Student: Which surface of the target, a fibronectin type III domain protein from Flavobacteriaceae, does this minibinder cover?

Target: MKKLFLLLTVFALTFQSCSSDDDNNNSDPIIEVCETPFGLSITEITDTSAVLNWGNSNDITEVKVEYGPAGFTPGNGTVIMTSQNSVSIDGLTPDTSYSFYVQALCSSTNISTESGVVLFSTVMAPSPFAGTWSGTYSGDDTGTWIMVISDSGTFVSGSSYSNNAMETILTISATINVDGSVTSVTENGSTSESQITGDDLEGTWENTAKGISGTLIGSRE

Starting binder: MLKLKLILKGENISIYKVTNPKDPKNKQYLFIPNEYEGKYTEAHKFTVDLDKEKSSIEKVLVEIE

Co-folded model of the target and the binder:
């Protein structure tokens, strides 16, 4: 039994107008509602940047985006004005929680409520050892080497060229420790122990089966 | 045509990075002899697939100028 709601709806659509009388609402324009943006999300998060996204059901409008460290007081954050449904932000601190909200500005006098606040966190900064390392080695054999360390600080891949063998040799594994020490093993059984200091690397290598050894040096690309 | 950037000068072999790889998801490096006879030299191409954390080496013939 829902008879009363239908009558109320029909009654709300009735218009009455007196000529030239501006205090009668029957001829007044219907004011459109400025709807609050919705579906806030974060994409492309890095250690220092993110893409903030939202939905907006209003016609072409400007949106106020405000963001800051998690728990910031509205009005005290960083404000961006845009007519788009996303914005890229940068200059964030790694491994830090942030929040944002949005508000539609349909006109100077027709503004939506603020959206809910959405939290996100930046990722940790890349490992201080990340990058492409290359150098030379010497001693009982000589040559060049290259090693790739991921942003997470782990061994990806490596190779060396042996002048004695006139061949390249793949690195099977390497361990990069938090103190910057590095150990490695190649497919021909050579091992190395080295130390990273800033952008420089130095250490020793040996192949016990061949009875040869030496030193190595390198740097980050 | 490969575009190369010198990244490590060795005594006999130098390492170059390929700056225009066919697959931009891969890092490619060439070990190229500093001295060689004629127009061509055998180089070793080291390819790193960062997504799969795998690499390979192949011998290639490189024409220098």
């Amino acid at each position: 039994m829902k008879k009363l709601f239908l009558l109320l709806t029909v009654f709300a659509l009735t218009f009455q107008s007196c000529s030239s009388d501006d205090d009668n609402n029957n001829s007044d324009p219907i004011i459109e509602v400025c709807e609050t943006p919705f579906g806030l999300s974060i994409t492309e998060i890095t250690d220092t940047s993110a893409v903030l996204n939202w939905g907006n059901s209003n016609d072409i409008t400007e949106v106020k985006v405000e963001y800051g460290p998690a728990g910031f007081t509205p009005g005290n954050g960083t404000v961006i004005m845009t007519s788009q449904n996303s914005v890229s932000i940068d200059g964030l601190t790694p491994d830090t929680s942030y929040s944002f909200y949005v508000q539609a500005l349909c006109s100077s006098t027709n503004i939506s409520t603020e959206s809910g606040v959405v939290l996100f966190s930046t990722v940790m900064a890349p490992s201080p050892f990340a990058g492409t390392w290359s150098g030379t080695y010497s001693g009982d054999d000589t040559g060049t080497w290259i090693m790739v360390i991921s942003d997470s600080g782990t061994f990806v891949s490596g190779s060396s060229y042996s002048n004695n063998a006139m061949e390249t040799i793949l690195t099977i594994s390497a361990t990069i420790n938090v103190d910057g020490s590095v150990t490695s093993v190649t497919e021909n059984g050579s091992t190395s122990e080295s130390q990273i200091t800033g952008d420089d690397l130095e250490g020793t290598w040996e192949n016990t089966a061949k009875g040869i050894s030496g030193t190595l040096i390198g740097s980050r690309e | 045509m490969l575009k190369l950037k010198l990244i490590l000068k060795g005594e006999n072999i130098s390492i170059y990075k390929v700056t225009n790889p066919k697959d931009p998801k891969n890092k490619q490096y060439l070990f190229i002899p500093n001295e060689y006879e004629g127009k061509y030299t055998e180089a070793h191409k080291f390819t790193v697939d960062l997504d799969k954390e795998k690499s390979s080496i192949e011998k290639v013939l490189v024409e220098i100028e």

Tutor: It covers a face of strands rich in serine, threonine and glycine, with hydrophobic footholds at target I146, Y161 and L170. All structures and outcomes here are computed, not measured.

Student: The first candidate has I15V and K27M. Binder I15 rests on target T144 and I146, while K27 grazes target T132. What happens?

Tutor: It is predicted to bind worse, with no reliable placement. Valine may underfill the space, but either edit could be responsible.

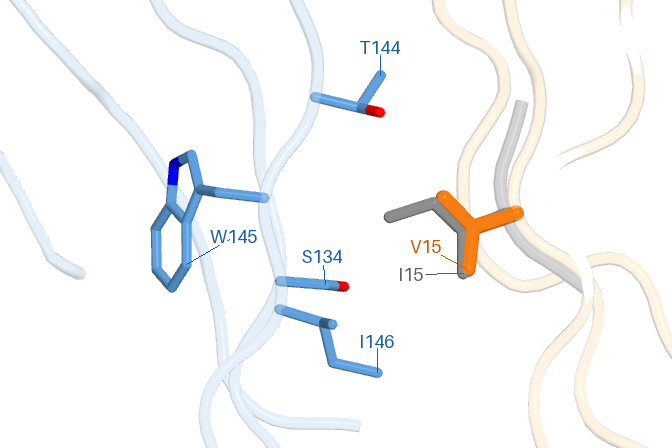
I15V near target T144 and I146, with the old side chain gray, the new orange and target residues blue. Dashes in these pictures mark polar contacts in a single prediction; the description keeps to bonds found in a majority of the models.

Student: What about L8M? That first-strand leucine lies against target S134, G135 and T144.

Tutor: It comes out ahead in the prediction and is kept. Methionine trades target T144 for T136, perhaps because a flexible, unbranched chain lies more easily along these small residues.

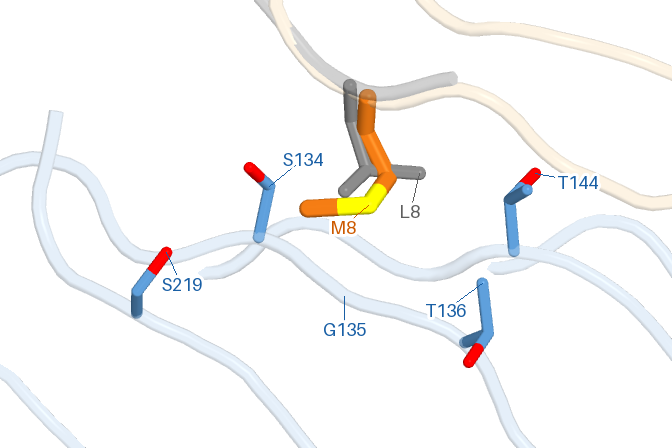
L8M with target S134, G135, T136 and T144.

Student: And E11R, at a loop glutamate that brushes target T142?

Tutor: This is predicted to impair binding. Arginine brushes the same residue, so the contacts don't explain the loss.

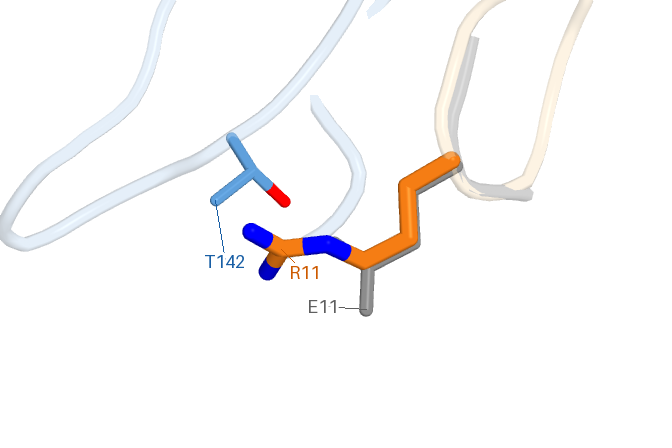
E11R beside target T142.

Student: K27S comes with E53V. The lysine skims target T132, and the glutamate leans on target V156.

Tutor: The pair falls far behind in the prediction, without a dependable pose. Removing two surface charges may matter, but their effects can't be separated.

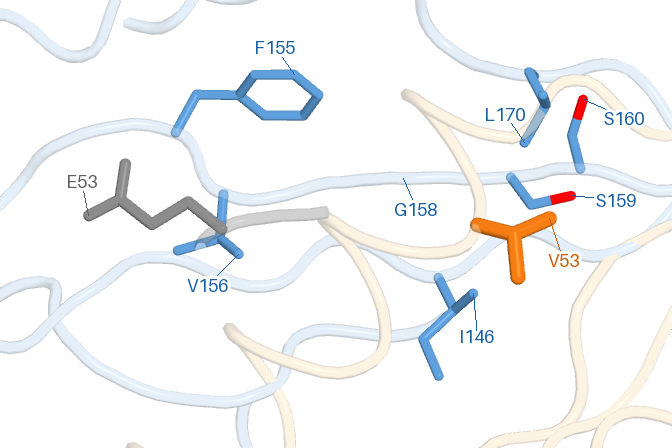
E53V overlaid on the earlier pose, with target F155 and V156.

Student: How about E53Y with S55A? Besides that glutamate, it replaces a serine lightly touching target S157 and L170.

Tutor: Predicted binding is far worse, and the placement uncertain. Both candidates replacing binder E53 suffer, hinting that it matters, though neither isolates it.

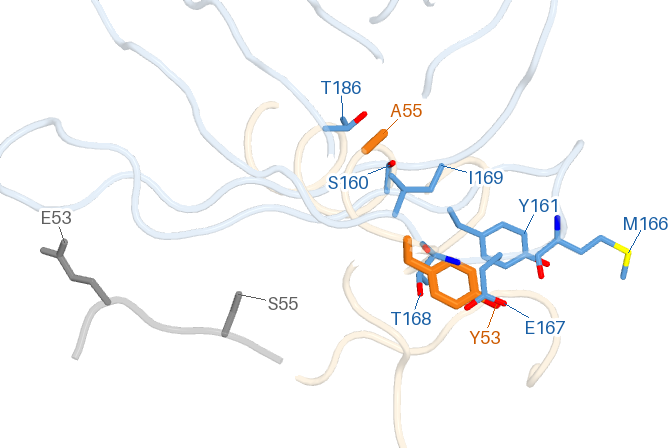
E53Y and S55A overlaid on the earlier pose, with target Y161 and T168.

Student: N12D changes a loop asparagine resting against target N163.

Tutor: The prediction is about level, so the edit isn't kept. Aspartate forms a hydrogen bond to N163, which may merely replace one with water.

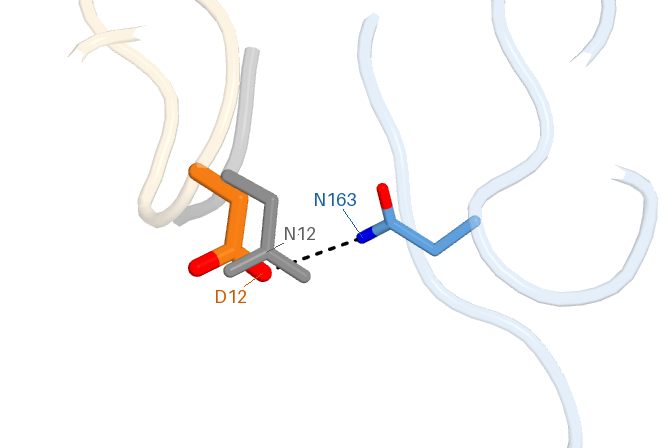
N12D beside target N163.

Student: Next are Y29F and F46N. The tyrosine contacts target T132 and I146, hydrogen-bonding to T132. The phenylalanine covers target I146 and S157 through S159.

Tutor: This candidate is predicted to bind far worse. No convincing pose emerges, plausibly because small, polar asparagine cannot replace a broad ring, though the tyrosine's hydroxyl is gone too.

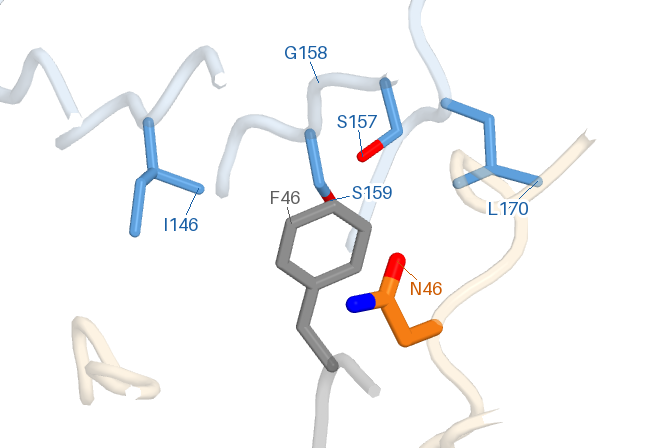
F46N overlaid on the earlier pose, with target I146 and S157 through S159.

Student: What does N12Q do, at the asparagine touching target N163?

Tutor: Predicted binding hardly changes, and asparagine stays. Glutamine keeps that contact, while binder H44 gains contact with target Y161 and loses its hydrogen bond to target T168, possibly an even trade.

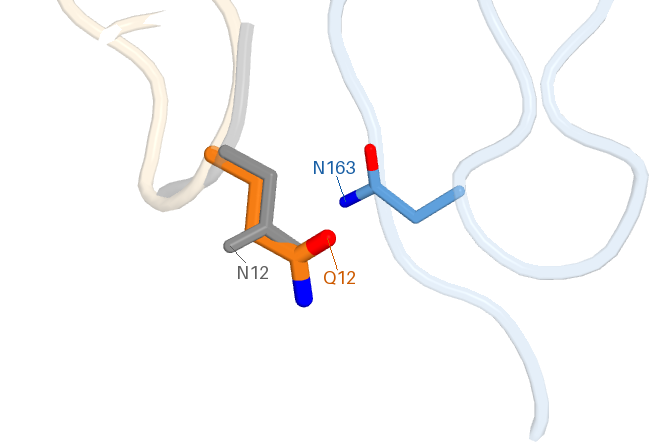
N12Q beside target N163.

Student: Now Y29F comes with F46W, changing the rings over target T132, I146 and S157 through S159.

Tutor: It comes out far ahead in the prediction, and both edits join the best design so far. Binder F29 keeps its packing without the hydrogen bond, and W46 additionally reaches target V148. Binder S55 gains a hydrogen bond to target S157, while M8 leaves target T136. Target G158 has no side chain, so it probably offers tryptophan a flat bed. Only position 46 distinguishes this from the F46N candidate, but Y29F's share of the gain is unknown.

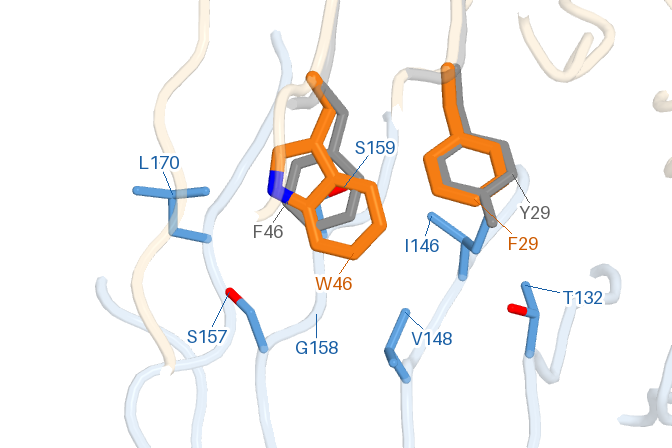
F46W and Y29F with target T132, I146, V148 and G158.

Student: What of I7L with M8I? Binder I7 grazes target S134, I146 and E221, and M8 lies on target S134 and G135.

Tutor: They are predicted to impair binding greatly, leaving no trustworthy pose. Both alter side-chain branching, which could disturb the first strand's fit.

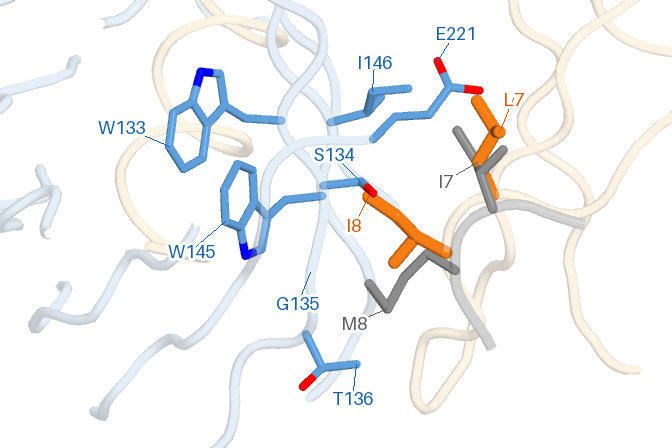
M8I and I7L overlaid on the earlier pose, with target S134, G135 and I146.

Student: And I7L alone, given that isoleucine's light contacts?

Tutor: It also lands far behind in the prediction, with no settled placement. Isoleucine favors strands more than leucine does, so it may support the binder's shape. Since this edit suffices for the loss, M8I's own effect remains unknown.

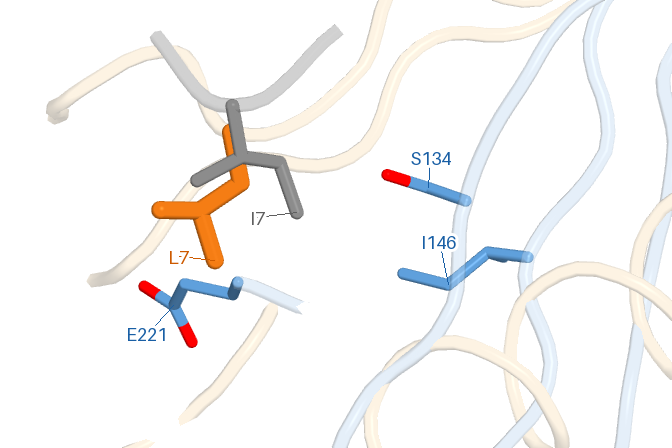
I7L overlaid on the earlier pose, with target S134, I146 and E221.

Student: I13L changes a second-strand isoleucine sitting against target Y161.

Tutor: The candidate is predicted to bind far worse and can't be placed reliably. The two side chains are equal in size, so shape or strand preference probably matters.

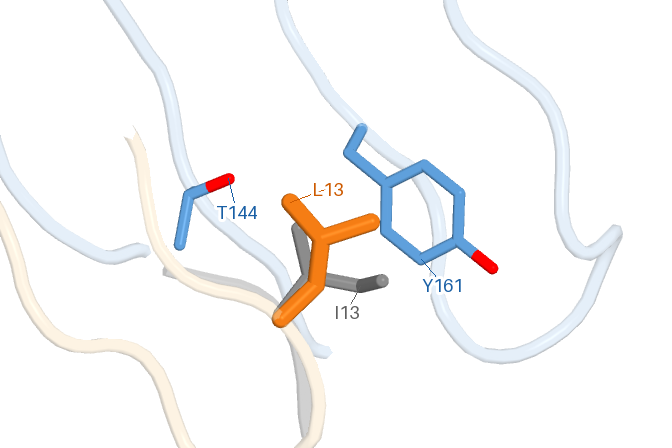
I13L with target T144 and Y161.

Student: Then K17W and S55W? The lysine forms a salt bridge with target E221, and the serine hydrogen-bonds to target S157.

Tutor: Predicted binding drops sharply, with no clear pose. Losing those polar partners or adding two bulky rings could explain it.

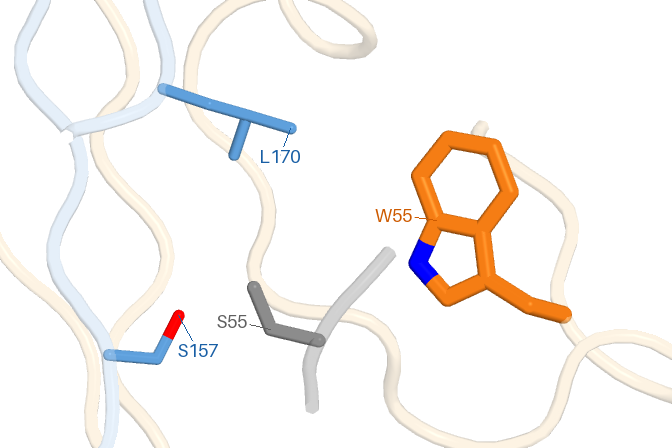
S55W overlaid on the earlier pose, with target S157 and L170.

Student: N12D returns with H44Y. The asparagine touches target N163, while the histidine contacts target E167 and T168, hydrogen-bonding to T168.

Tutor: Together they are predicted to improve binding, and both are carried forward. Binder D12 only brushes N163, and Y44 rests on T168 without the hydrogen bond. Binder I7, F29 and V48 gain packing on target I146, V148 and F155 respectively, while E53 loses target V156, so better overall seating may be the reason. N12D's earlier neutrality points toward H44Y, but that was in a different design.

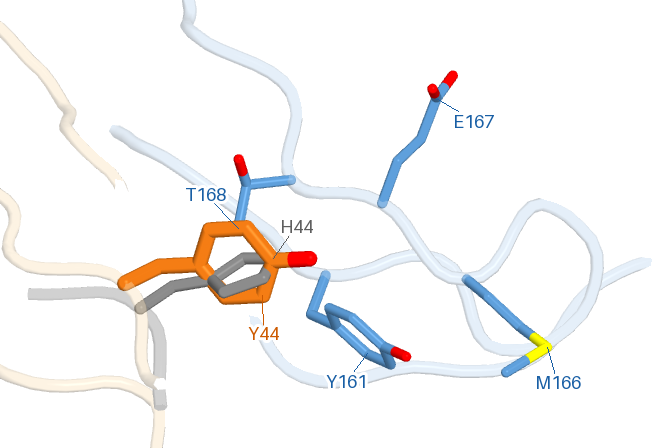
H44Y with target Y161, E167 and T168.

Student: What about D49S, where the aspartate just reaches target F155?

Tutor: The prediction puts it far behind. Serine has no consistent target contact, and binder I7, I15 and K27 lose packing on target I146, W145 and V148 respectively. Despite gains elsewhere, that suggests an unfavorable shift.

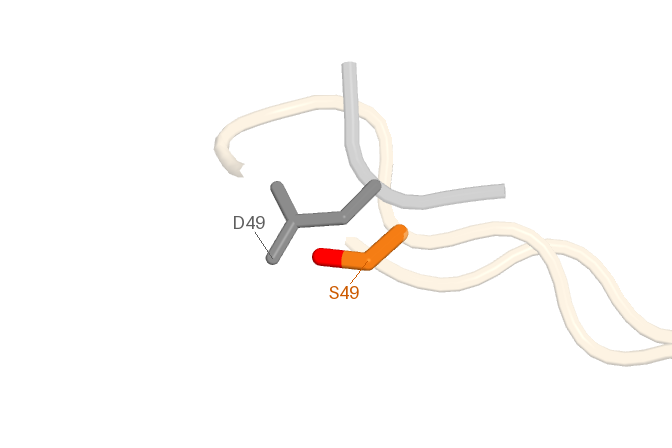
D49S, with no target residue close enough to draw.

Student: F29Y comes with W46V. The phenylalanine covers target T132, I146 and V148, and the tryptophan spans target I146 through V148 and S157 through S159.

Tutor: This is predicted to bind far worse. Tyrosine regains its hydrogen bond to target T132, but valine merely grazes target S159. The restored bond apparently cannot offset the lost ring.

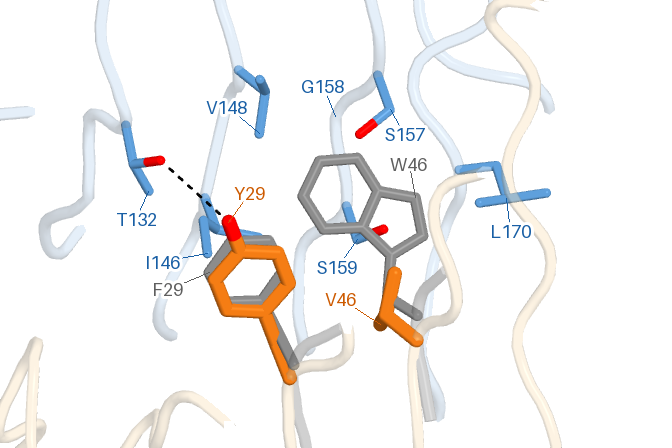
W46V and F29Y with target T132, I146, V148 and S159.

Student: And K54F, at a lysine in faint contact with target F155?

Tutor: It is predicted to impair binding severely. Phenylalanine only skims target V156, binder K5 loses its salt bridge to target E221, and binder I7 and F29 lose packing. The ring seems to unsettle the interface without finding a seat.

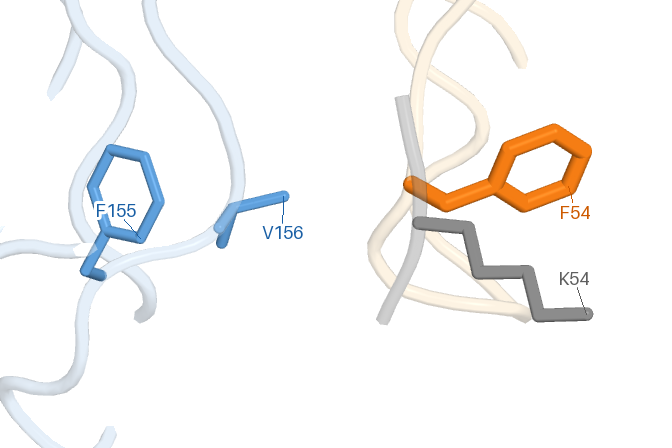
K54F with target F155 and V156.

Student: Which design is best overall?

Tutor: The one carrying L8M, N12D, Y29F, H44Y and F46W. It is predicted to bind far better than the start, with a confidently modelled interface.

Its sequence: MLKLKLIMKGEDISIYKVTNPKDPKNKQFLFIPNEYEGKYTEAYKWTVDLDKEKSSIEKVLVEIE

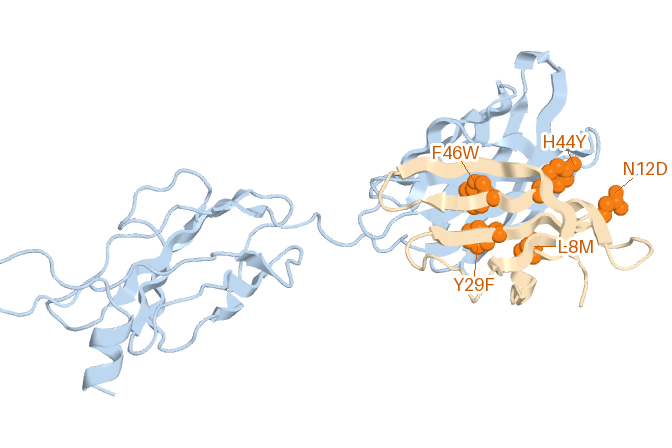
The final complex, target pale blue and binder pale orange, with side chains that differ from the start as orange spheres.

Student: So what does this target want from a binder?

Tutor: The predictions favor broad aromatic cover of its strands: binder W46 across target I146, V148 and G158, binder F29 over target T132 and I146, and binder F31 and Y44 around target T168. They favor flexible methionine at binder position 8, and keeping isoleucine at 7, 13 and possibly 15. Binder K5 and K17 pair with target E221, and small, polar S55 with target S157, though no candidate isolates their value. Binder position 12 tolerates the polar alternatives tried.

They argue against small residues at binder position 46, leucine at 7 or 13, and assuming that lightly touching residues such as binder E11, D49 and K54 are free to change. Here, a hydrogen bond seems a poor trade for broad packing.